Mutating a nanobody against an excisionase-family DNA binding domain

The starting design was a 124-residue nanobody directed at a DNA binding domain of the excisionase family. All structures and binding effects here were predicted by computation, and none is an experimental finding.

Target sequence: MENLEPRFTTEEVANRYGVKITTVHRWVREGRLTALNLGGNRYGPYVYRPSDLEEFERKTVREAVSI

Starting nanobody: QVQLVESGGGLVQTGDSLRLSCAASGRTDDIFIMGWFRQAPGKERELVAAIIAFGSYAYYADFAKGRFTISRDNAKNMLYLRMSSLKPEDTAVYYCAAIDSNDLRGGLAGFGYWGQGTQVTVSS

The two are predicted to dock like this:
Amino acid sequence: MENLEPRFTTEEVANRYGVKITTVHRWVREGRLTALNLGGNRYGPYVYRPSDLEEFERKTVREAVSI
Amino acid sequence: QVQLVESGGGLVQTGDSLRLSCAASGRTDDIFIMGWFRQAPGKERELVAAIIAFGSYAYYADFAKGRFTISRDNAKNMLYLRMSSLKPEDTAVYYCAAIDSNDLRGGLAGFGYWGQGTQVTVSS
């Protein structure tokens, strides 16, 4: 099934969560947030799907509230 | 530094509804997760609900599902807990808490900011 989701840039994700671009990059590097590498190299461009943001949110909240 | 101030607690009767509010101030830009916790006398503090500050995902403890709703007004830096169908066992001090986006640790240790609490008492 081809993805019908719009795709966000790193800046758009940073603005969504009220964080710096470097924070978004850190989340990707730490494996918390999945990004698509459209360039096939370390320079990107990187894009983000809404479904990946939803999974990031769910995973992060569940980890935070685990005792 | 972030300051959290709860309000809206009080004495209500079984079956009543109540809305708690939490005002966030200070360096609120980095708040990523907010939550409500409660503590009854002689018991440990327990999660009620948590939400992504600028997202849509919310998590509820089992006792809260279907009765409590967590929500946020980002323009006002407010967090809410609407409680309905209240029972005497909901009697507790309710605390607002938050996690910084730069400190996404697992477990309760990641909640670095806490309010002073607001008392909710539900009479039978």
């Amino acid at each position: 099934m081809e993805n019908l989701e719009p795709r966000f840039t790193t800046e758009e994700v940073a603005n969504r969560y009220g964080v710096k671009i470097t924070t978004v990059h850190r989340w990707v590097r730490e494996g918390r947030l999945t990004a698509l590498n459209l360039g096939g190299n370390r320079y990107g461009p990187y894009v983000y799907r809404p479904s990946d943001l939803e999974e990031f949110e769910r995973k992060t909240v569940r980890e935070a509230v685990s005792i | 530094q972030v300051q959290l101030v709860e309000s809206g607690g009080g004495l209500v009767q079984t079956g009543d509804s109540l809305r708690l509010s939490c005002a966030a101030s200070g360096r609120t830009d980095d708040i990523f997760i907010m939550g409500w916790f409660r503590q009854a006398p002689g018991k440990e503090r327990e999660l009620v609900a948590a939400i992504i500050a600028f997202g849509s995902y919310a998590y509820y403890a089992d006792f809260a599902k279907g009765r409590f709703t967590i929500s946020r007004d980002n323009a006002k830096n407010m967090l809410y807990l609407r409680m309905s169908s209240l029972k005497p066992e909901d009697t507790a001090v309710y605390y607002c808490a938050a996690i910084d986006s730069n400190d996404l640790r697992g477990g309760l240790a990641g909640f670095g900011y806490w309010g002073q609490g607001t008392q909710v008492t539900v009479s039978s």

Residues are numbered sequentially along each chain, without an antibody numbering scheme. The nanobody sat mainly along the target's C-terminal helix. In CDR1, its Phe32 lay against target Tyr17, Trp27, Phe56 and Thr60, and its Ile33 against Thr60 and Val61. CDR2 covered target Tyr17 and the helix face from Glu57 to Val65, while CDR3 reached target Arg26, Trp27, Arg32, Thr60, Glu63 and Ala64. Each candidate was made from, and compared with, the best design up to that point, called the parent sequence.

The first candidate carried G106R in CDR3, where the glycine only grazed target Glu63. Predicted affinity improved over the parent sequence, and the mutation was kept. The arginine merely brushed target Glu63 and Ser66, so contacts did not explain the gain. A positive charge near the glutamate, or a less flexible loop, may have helped.

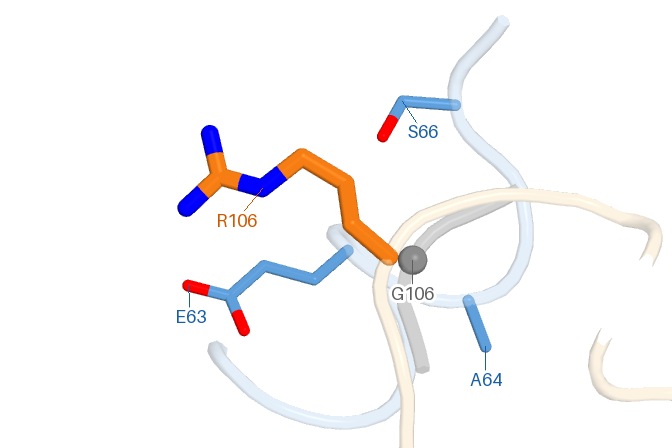
G106R beside target Glu63, Ala64 and Ser66, with the old residue in gray, the new one in orange and target residues in blue. Only one of the repeated predictions is pictured each time, with dashes for its possible hydrogen bonds; the description keeps to bonds found in a majority of the models.

I52L changed a CDR2 isoleucine that rested on target Tyr17, Glu57 and Val61. The mutant's predicted binding was diminished, and it was set aside. Leucine kept Glu57 and Val61 but lost Tyr17. The backbone hydrogen bonds from binder Ser56 and Tyr57 to target Glu57 disappeared, as did the bond from binder Asn102 to target Arg26. In this setting, moving the side chain's branch point may have shifted the loop.

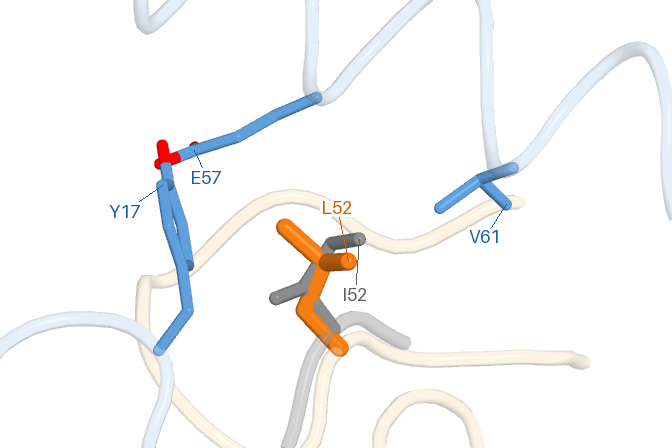
I52L with target Tyr17, Glu57 and Val61.

R105E and F111E came together in CDR3. Arg105 had lightly touched target Arg32, Glu63 and Ala64, and Phe111 had leaned on Ala64. The modelled grip on the target loosened, and the pair was dropped. Glu105 only skimmed target Arg32, Glu111 made no lasting contact, and binder Phe32, Tyr59 and Leu104 each lost an interaction. Lost nonpolar contact or added negative charge near target Glu63 could have been responsible.

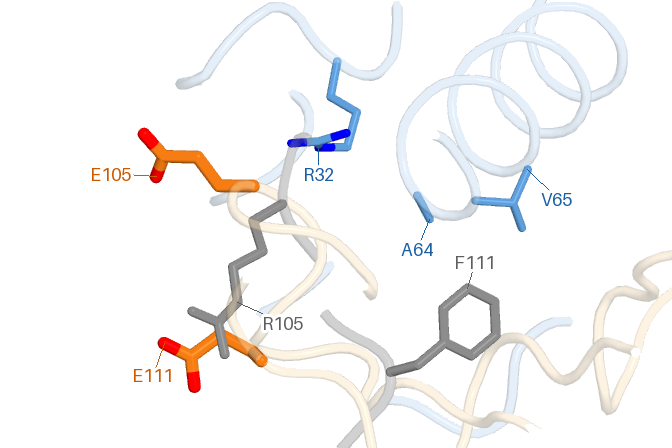
R105E and F111E with target Arg32, Ala64 and Val65.

The next candidate combined F54N in CDR2 with S101L in CDR3. Phe54 had lain against target Tyr17, and Ser101 had grazed target Val19, Arg26 and Trp27. The pair was predicted to make the binder superior to the parent sequence, and both were carried forward. Asn54 stayed against Tyr17 and hydrogen-bonded to the backbone of target Arg16, while Leu101 brushed Val19, Thr23 and Arg26. Binder Ser56 and Tyr57 lost their backbone bonds to target Glu57, though Ser56 formed a different hydrogen bond to it. Binder Ile99 reached target Ala64, and binder Arg105 formed a salt bridge with target Glu30. An amide can supply a bond that a phenyl ring cannot, but neither mutation could be credited alone.

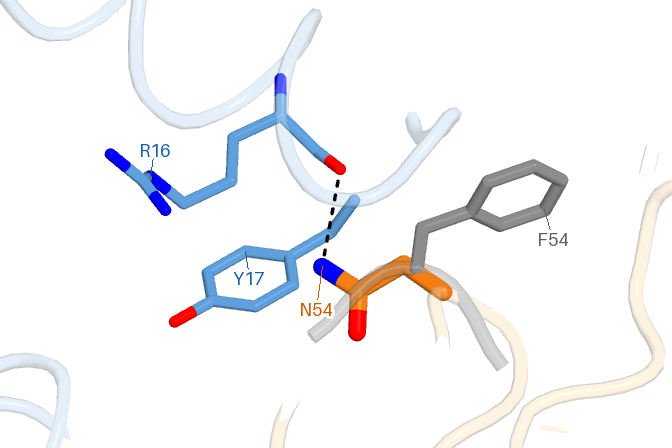
F54N with target Arg16 and Tyr17.

I52L was then paired with I99M in CDR3. In this parent sequence, Ile52 contacted target Glu57 and Val61, and Ile99 contacted target Ala64. Computed affinity rose, and the double mutant became the parent sequence. Both new residues kept the same partners, and binder Ile33 lost target Val61, so the contacts offered no clear explanation. The longer, more flexible methionine may have fitted better against the small alanine.

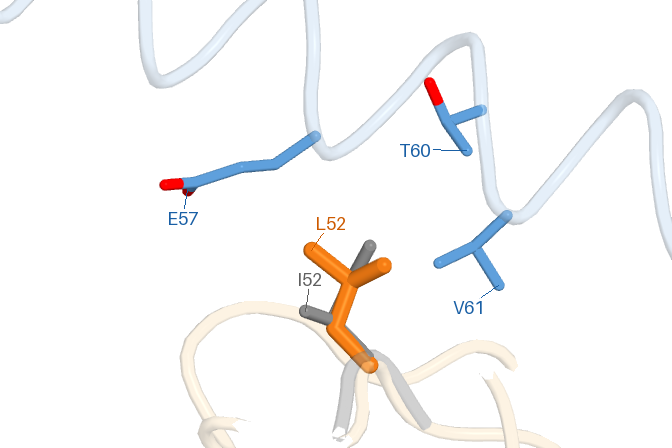
I52L with target Glu57, Thr60 and Val61.

F111W enlarged a CDR3 residue that by now only skimmed target Ala64. Predicted binding was diminished, and Phe111 stayed. Tryptophan pressed against Ala64 and hydrogen-bonded to its backbone, and binder Gly107 gained a backbone bond with target Glu63. However, binder Leu108 lost the backbone bonds it had been making with target Ala64 and Ser66, along with its contact with Val65. The larger ring probably displaced interactions worth more than those it added.

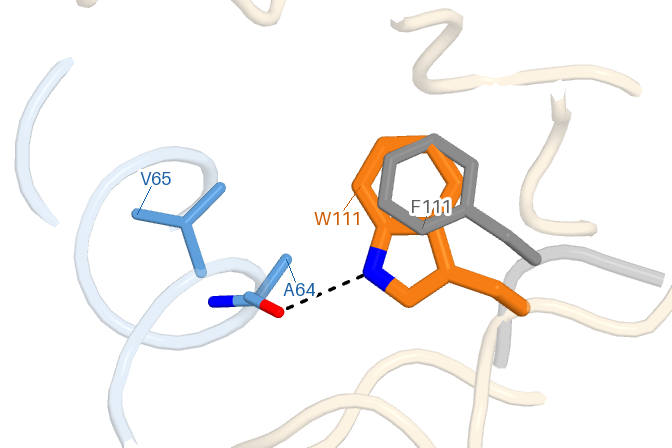
F111W with target Ala64 and Val65.

F32M and G107A were tried together. Binder Phe32 sat among target Tyr17, Trp27, Phe56 and Thr60, and Gly107 lay lightly against target Glu63, Ala64 and Ser66. The predicted grip loosened sharply, and the candidate was discarded. The complex could not be modelled reliably, leaving no new contacts to read. Methionine may have filled the aromatic patch poorly, or the added methyl may have strained CDR3.

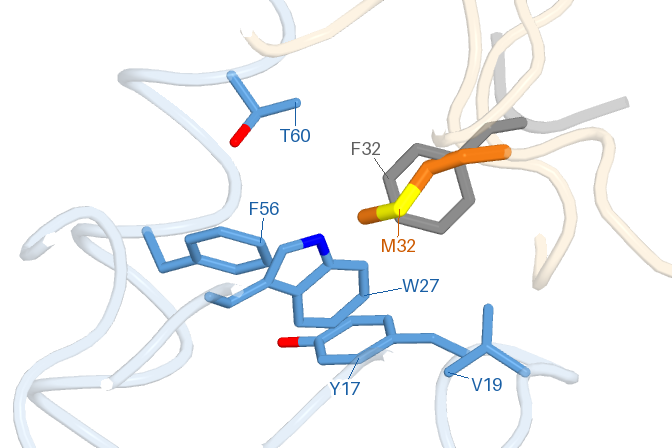
F32M with target Tyr17, Val19, Trp27, Phe56 and Thr60.

Y59S in CDR2 and L104V in CDR3 shortened two side chains. Tyr59 had rested on target Arg62 and Val65, and Leu104 on target Arg32 and Thr60. The binder was predicted to be on par with the parent sequence, which was retained. Ser59 only grazed target Val61 and Val65, while Val104 settled against Thr60, Glu63 and Ala64. Binder Phe32 lost target Tyr17, and the new contacts may have offset the losses.

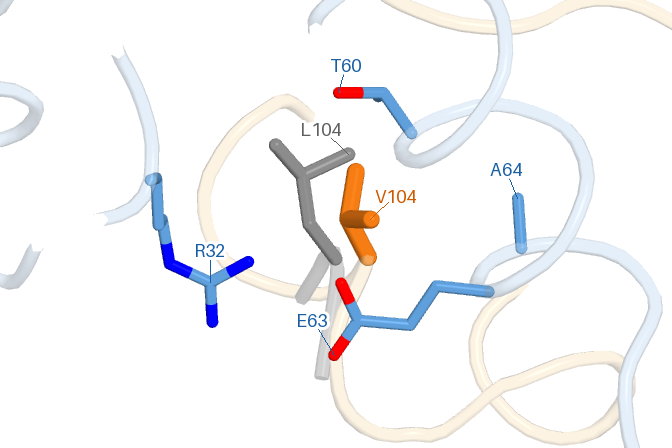
L104V with target Arg32, Thr60, Glu63 and Ala64.

D29S removed a CDR1 charge that just brushed target Gly18. Predicted affinity showed no real departure from the parent sequence, and the mutation was not kept. Serine touched Gly18 just as lightly, suggesting a position at the margin of the site.

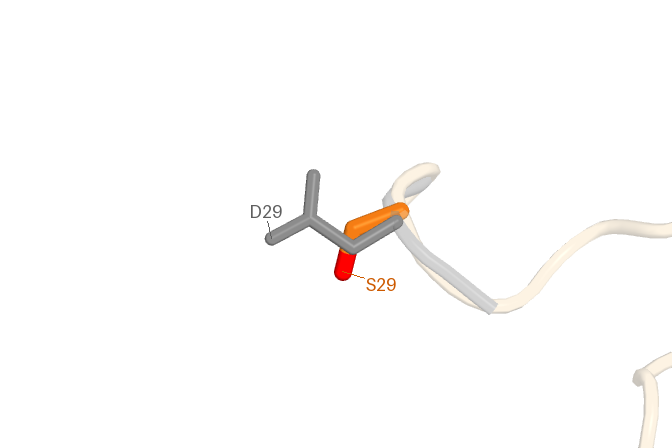
D29S, with no target residue near enough to be drawn.

N54G and Y57S both fell in CDR2. Asn54 had bonded to the backbone of target Arg16 and rested on Tyr17, while binder Tyr57 had covered target Glu57, Arg58 and Val61. Modelled binding was greatly diminished, and the pair was rejected. Gly54 only grazed Arg16. Ser57 hydrogen-bonded to target Glu57 but reached neither Arg58 nor Val61, and binder Phe32 lost target Tyr17 and Phe56. Together the smaller residues probably gave up too much surface for the new bond to repay.

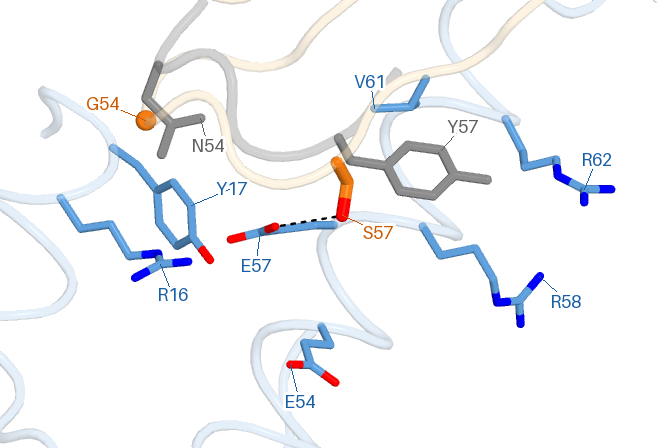
N54G and Y57S with target Arg16, Tyr17, Glu54, Glu57, Arg58, Val61 and Arg62.

F32Y was combined with L101A. Binder Phe32 occupied the patch of target Tyr17, Trp27, Phe56 and Thr60, and Leu101 brushed target Val19, Thr23 and Arg26. The computed grip loosened greatly, and neither mutation was kept. Tyr32 held the same partners and added a hydrogen bond to Thr60, and the Ala101 backbone bonded to Trp27. In CDR2, however, Asn54, Tyr57 and Tyr59 lost contact with target Tyr17, Glu57 and Arg62, respectively. The hydroxyl may have nudged the binder out of position, or the smaller residue at 101 may have been the cause.

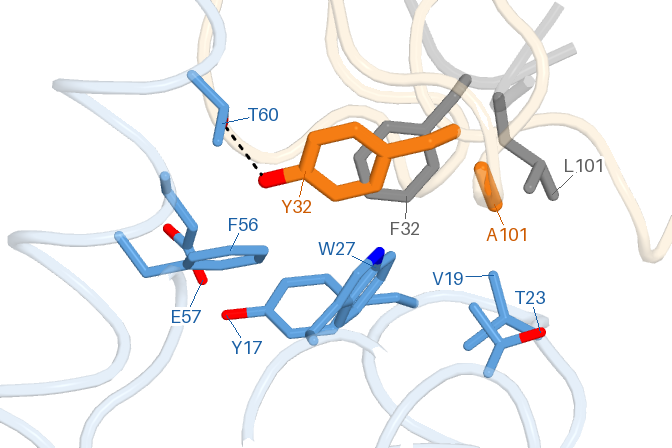
F32Y and L101A with target Tyr17, Val19, Thr23, Trp27, Phe56, Glu57 and Thr60.

L101I and L108Q changed two CDR3 leucines. Leu101 lightly touched target Val19, Thr23 and Arg26, while Leu108 made backbone bonds with target Ala64 and Ser66 and lay against Val65 and Ser66. The candidate was predicted to be level with the parent sequence, which stayed in place. Ile101 rested on target Trp27. Gln108 kept the backbone bonds and the Val65 contact, and also hydrogen-bonded to the Val65 backbone. Position 108 apparently tolerated a polar side chain that preserved this pairing.

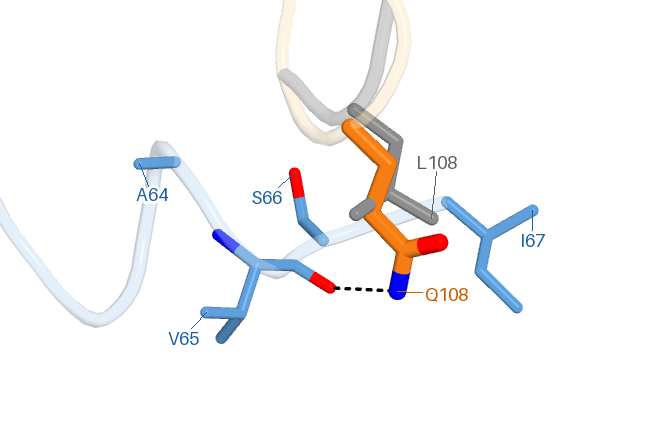
L108Q with target Ala64, Val65, Ser66 and Ile67.

L101S and R106G restored two starting residues. Leu101 had only its light contacts around target Thr23, and Arg106 had no persistent target contact. Predicted affinity declined steeply, and the reversions were dropped. Ser101 grazed target Val19, Arg26 and Trp27, and Gly106 made no lasting contact. Binder Leu108 lost its bonds with target Ala64 and Ser66 and its contact with Val65. One or both of the replaced residues may therefore have acted indirectly, by shaping CDR3.

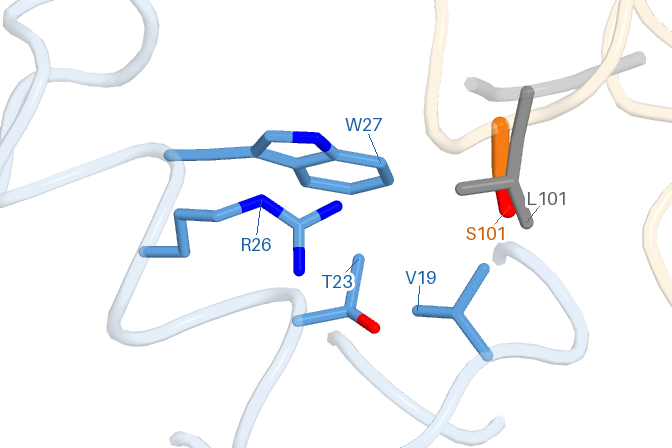
L101S with target Val19, Thr23, Arg26 and Trp27.

L108G alone removed the side chain of the residue lying along target Ala64, Val65 and Ser66. Predicted binding was strongly diminished, and Leu108 was retained. Glycine made no lasting target contact, even through its backbone. Binder Asn54 also lost target Tyr17, and binder Arg105 came close to the like-charged target Arg26. Since leucine and glutamine both supported the backbone pairing, a substantial side chain was probably needed to hold it in place.

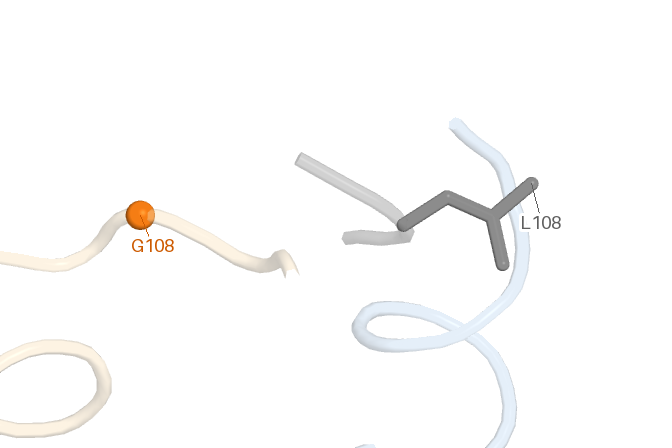
L108G, with the previous binder laid onto the new pose and no target residue near enough to be drawn.

L52I restored the starting residue at a CDR2 position touching target Glu57 and Val61. The modelled grip neither tightened nor loosened, and Leu52 stayed. Isoleucine met the same partners. This pointed to I99M as the likely source of the earlier paired gain. It also suggested that the first penalty for I52L depended on its background, in which Ile52 still reached target Tyr17.

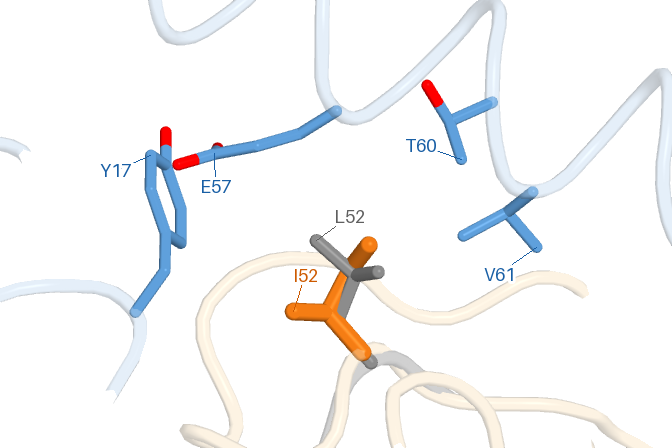
L52I with target Tyr17, Glu57, Thr60 and Val61.

N102D and G112A were both in CDR3. Asn102 by now only grazed target Arg26, and Gly112 had no lasting target contact. The binder was expected to be on par with the parent sequence, and the pair was not adopted. Asp102 remained in light contact with Arg26 without forming a salt bridge, and Ala112 stayed clear of the target. A nearby opposite charge did not appear to be enough.

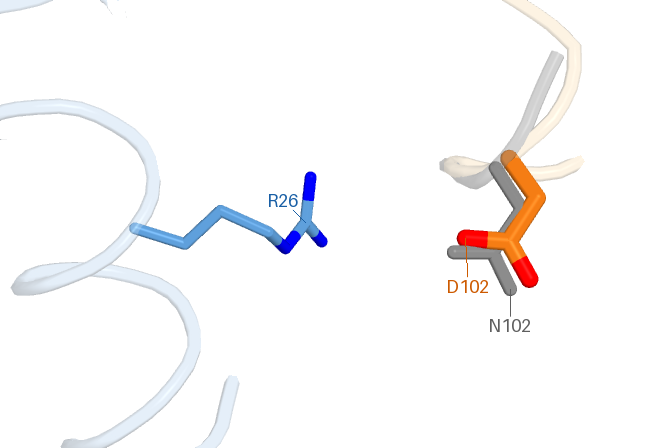
N102D with target Arg26.

R105K exchanged one positive residue for another in CDR3, where the arginine skimmed target Arg32 and Glu63. Computed affinity was essentially unchanged, and Arg105 stayed. Lysine formed a salt bridge with target Glu30. Such pairs often yield little at the edge of an interface, where water competes for both charges.

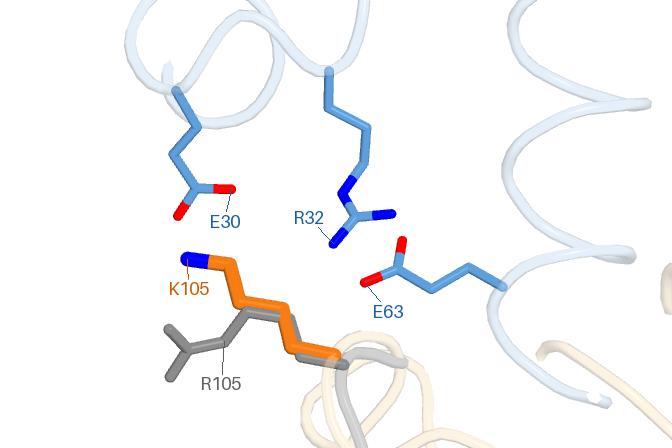
R105K with target Glu30, Arg32 and Glu63.

I33V trimmed a CDR1 side chain that rested on target Thr60. Predicted binding was preserved, and the parent sequence was left as it was. Valine contacted target Ala64 instead, apparently an even trade along the same helix face.

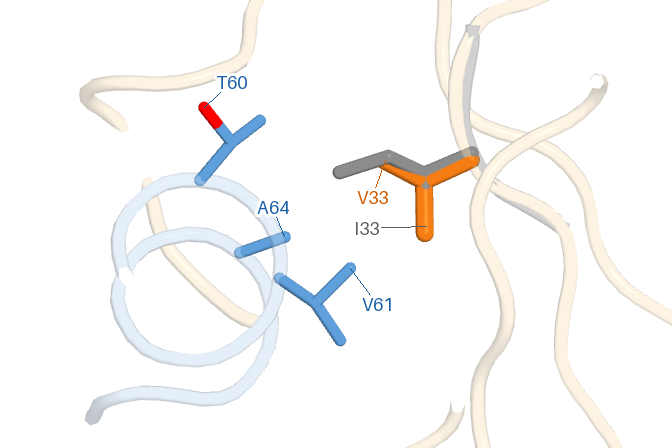
I33V with target Thr60, Val61 and Ala64.

The best design overall carried I52L, F54N, I99M, S101L and G106R. It was predicted to bind far better than the starting design, and its interface was modelled with confidence.

Final nanobody: QVQLVESGGGLVQTGDSLRLSCAASGRTDDIFIMGWFRQAPGKERELVAAILANGSYAYYADFAKGRFTISRDNAKNMLYLRMSSLKPEDTAVYYCAAMDLNDLRRGLAGFGYWGQGTQVTVSS

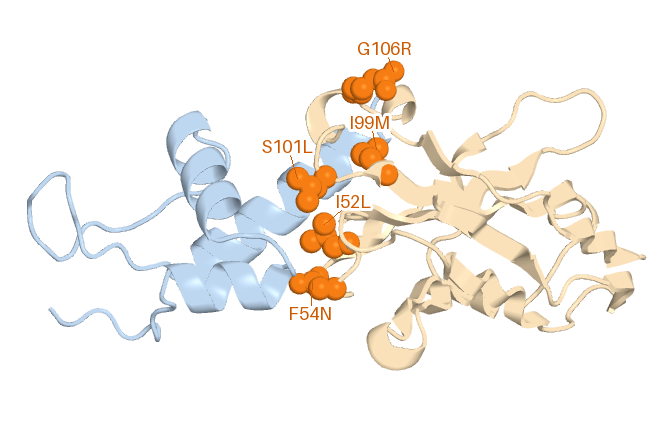
The whole final complex, with the target in pale blue, the binder in pale orange and side chains that differ from the start as orange spheres.

Taken together, the predictions favored a binder that covered the target's aromatic patch and followed its C-terminal helix out to Ser66. The best design placed Phe32 against target Tyr17, Trp27, Phe56 and Thr60, Asn54 at the backbone of target Arg16, and Tyr57 across target Glu57, Arg58 and Val61. Candidates that replaced these residues in the best design fared much worse, though always with a second mutation present. The clearest single requirement was at binder position 108, where leucine or glutamine, but not glycine, sustained backbone pairing with target Ala64 and Ser66. The predictions also favored methionine at binder position 99, arginine at 106 and, less certainly, leucine or isoleucine at 101. Binder positions 33 and 52 accepted similar aliphatic residues in the final background, and 29, 59, 102, 104, 105 and 112 tolerated some substitutions. The predictions argued against tryptophan at 111, paired glutamates at 105 and 111, and trading established packing or backbone pairing for an extra hydrogen bond.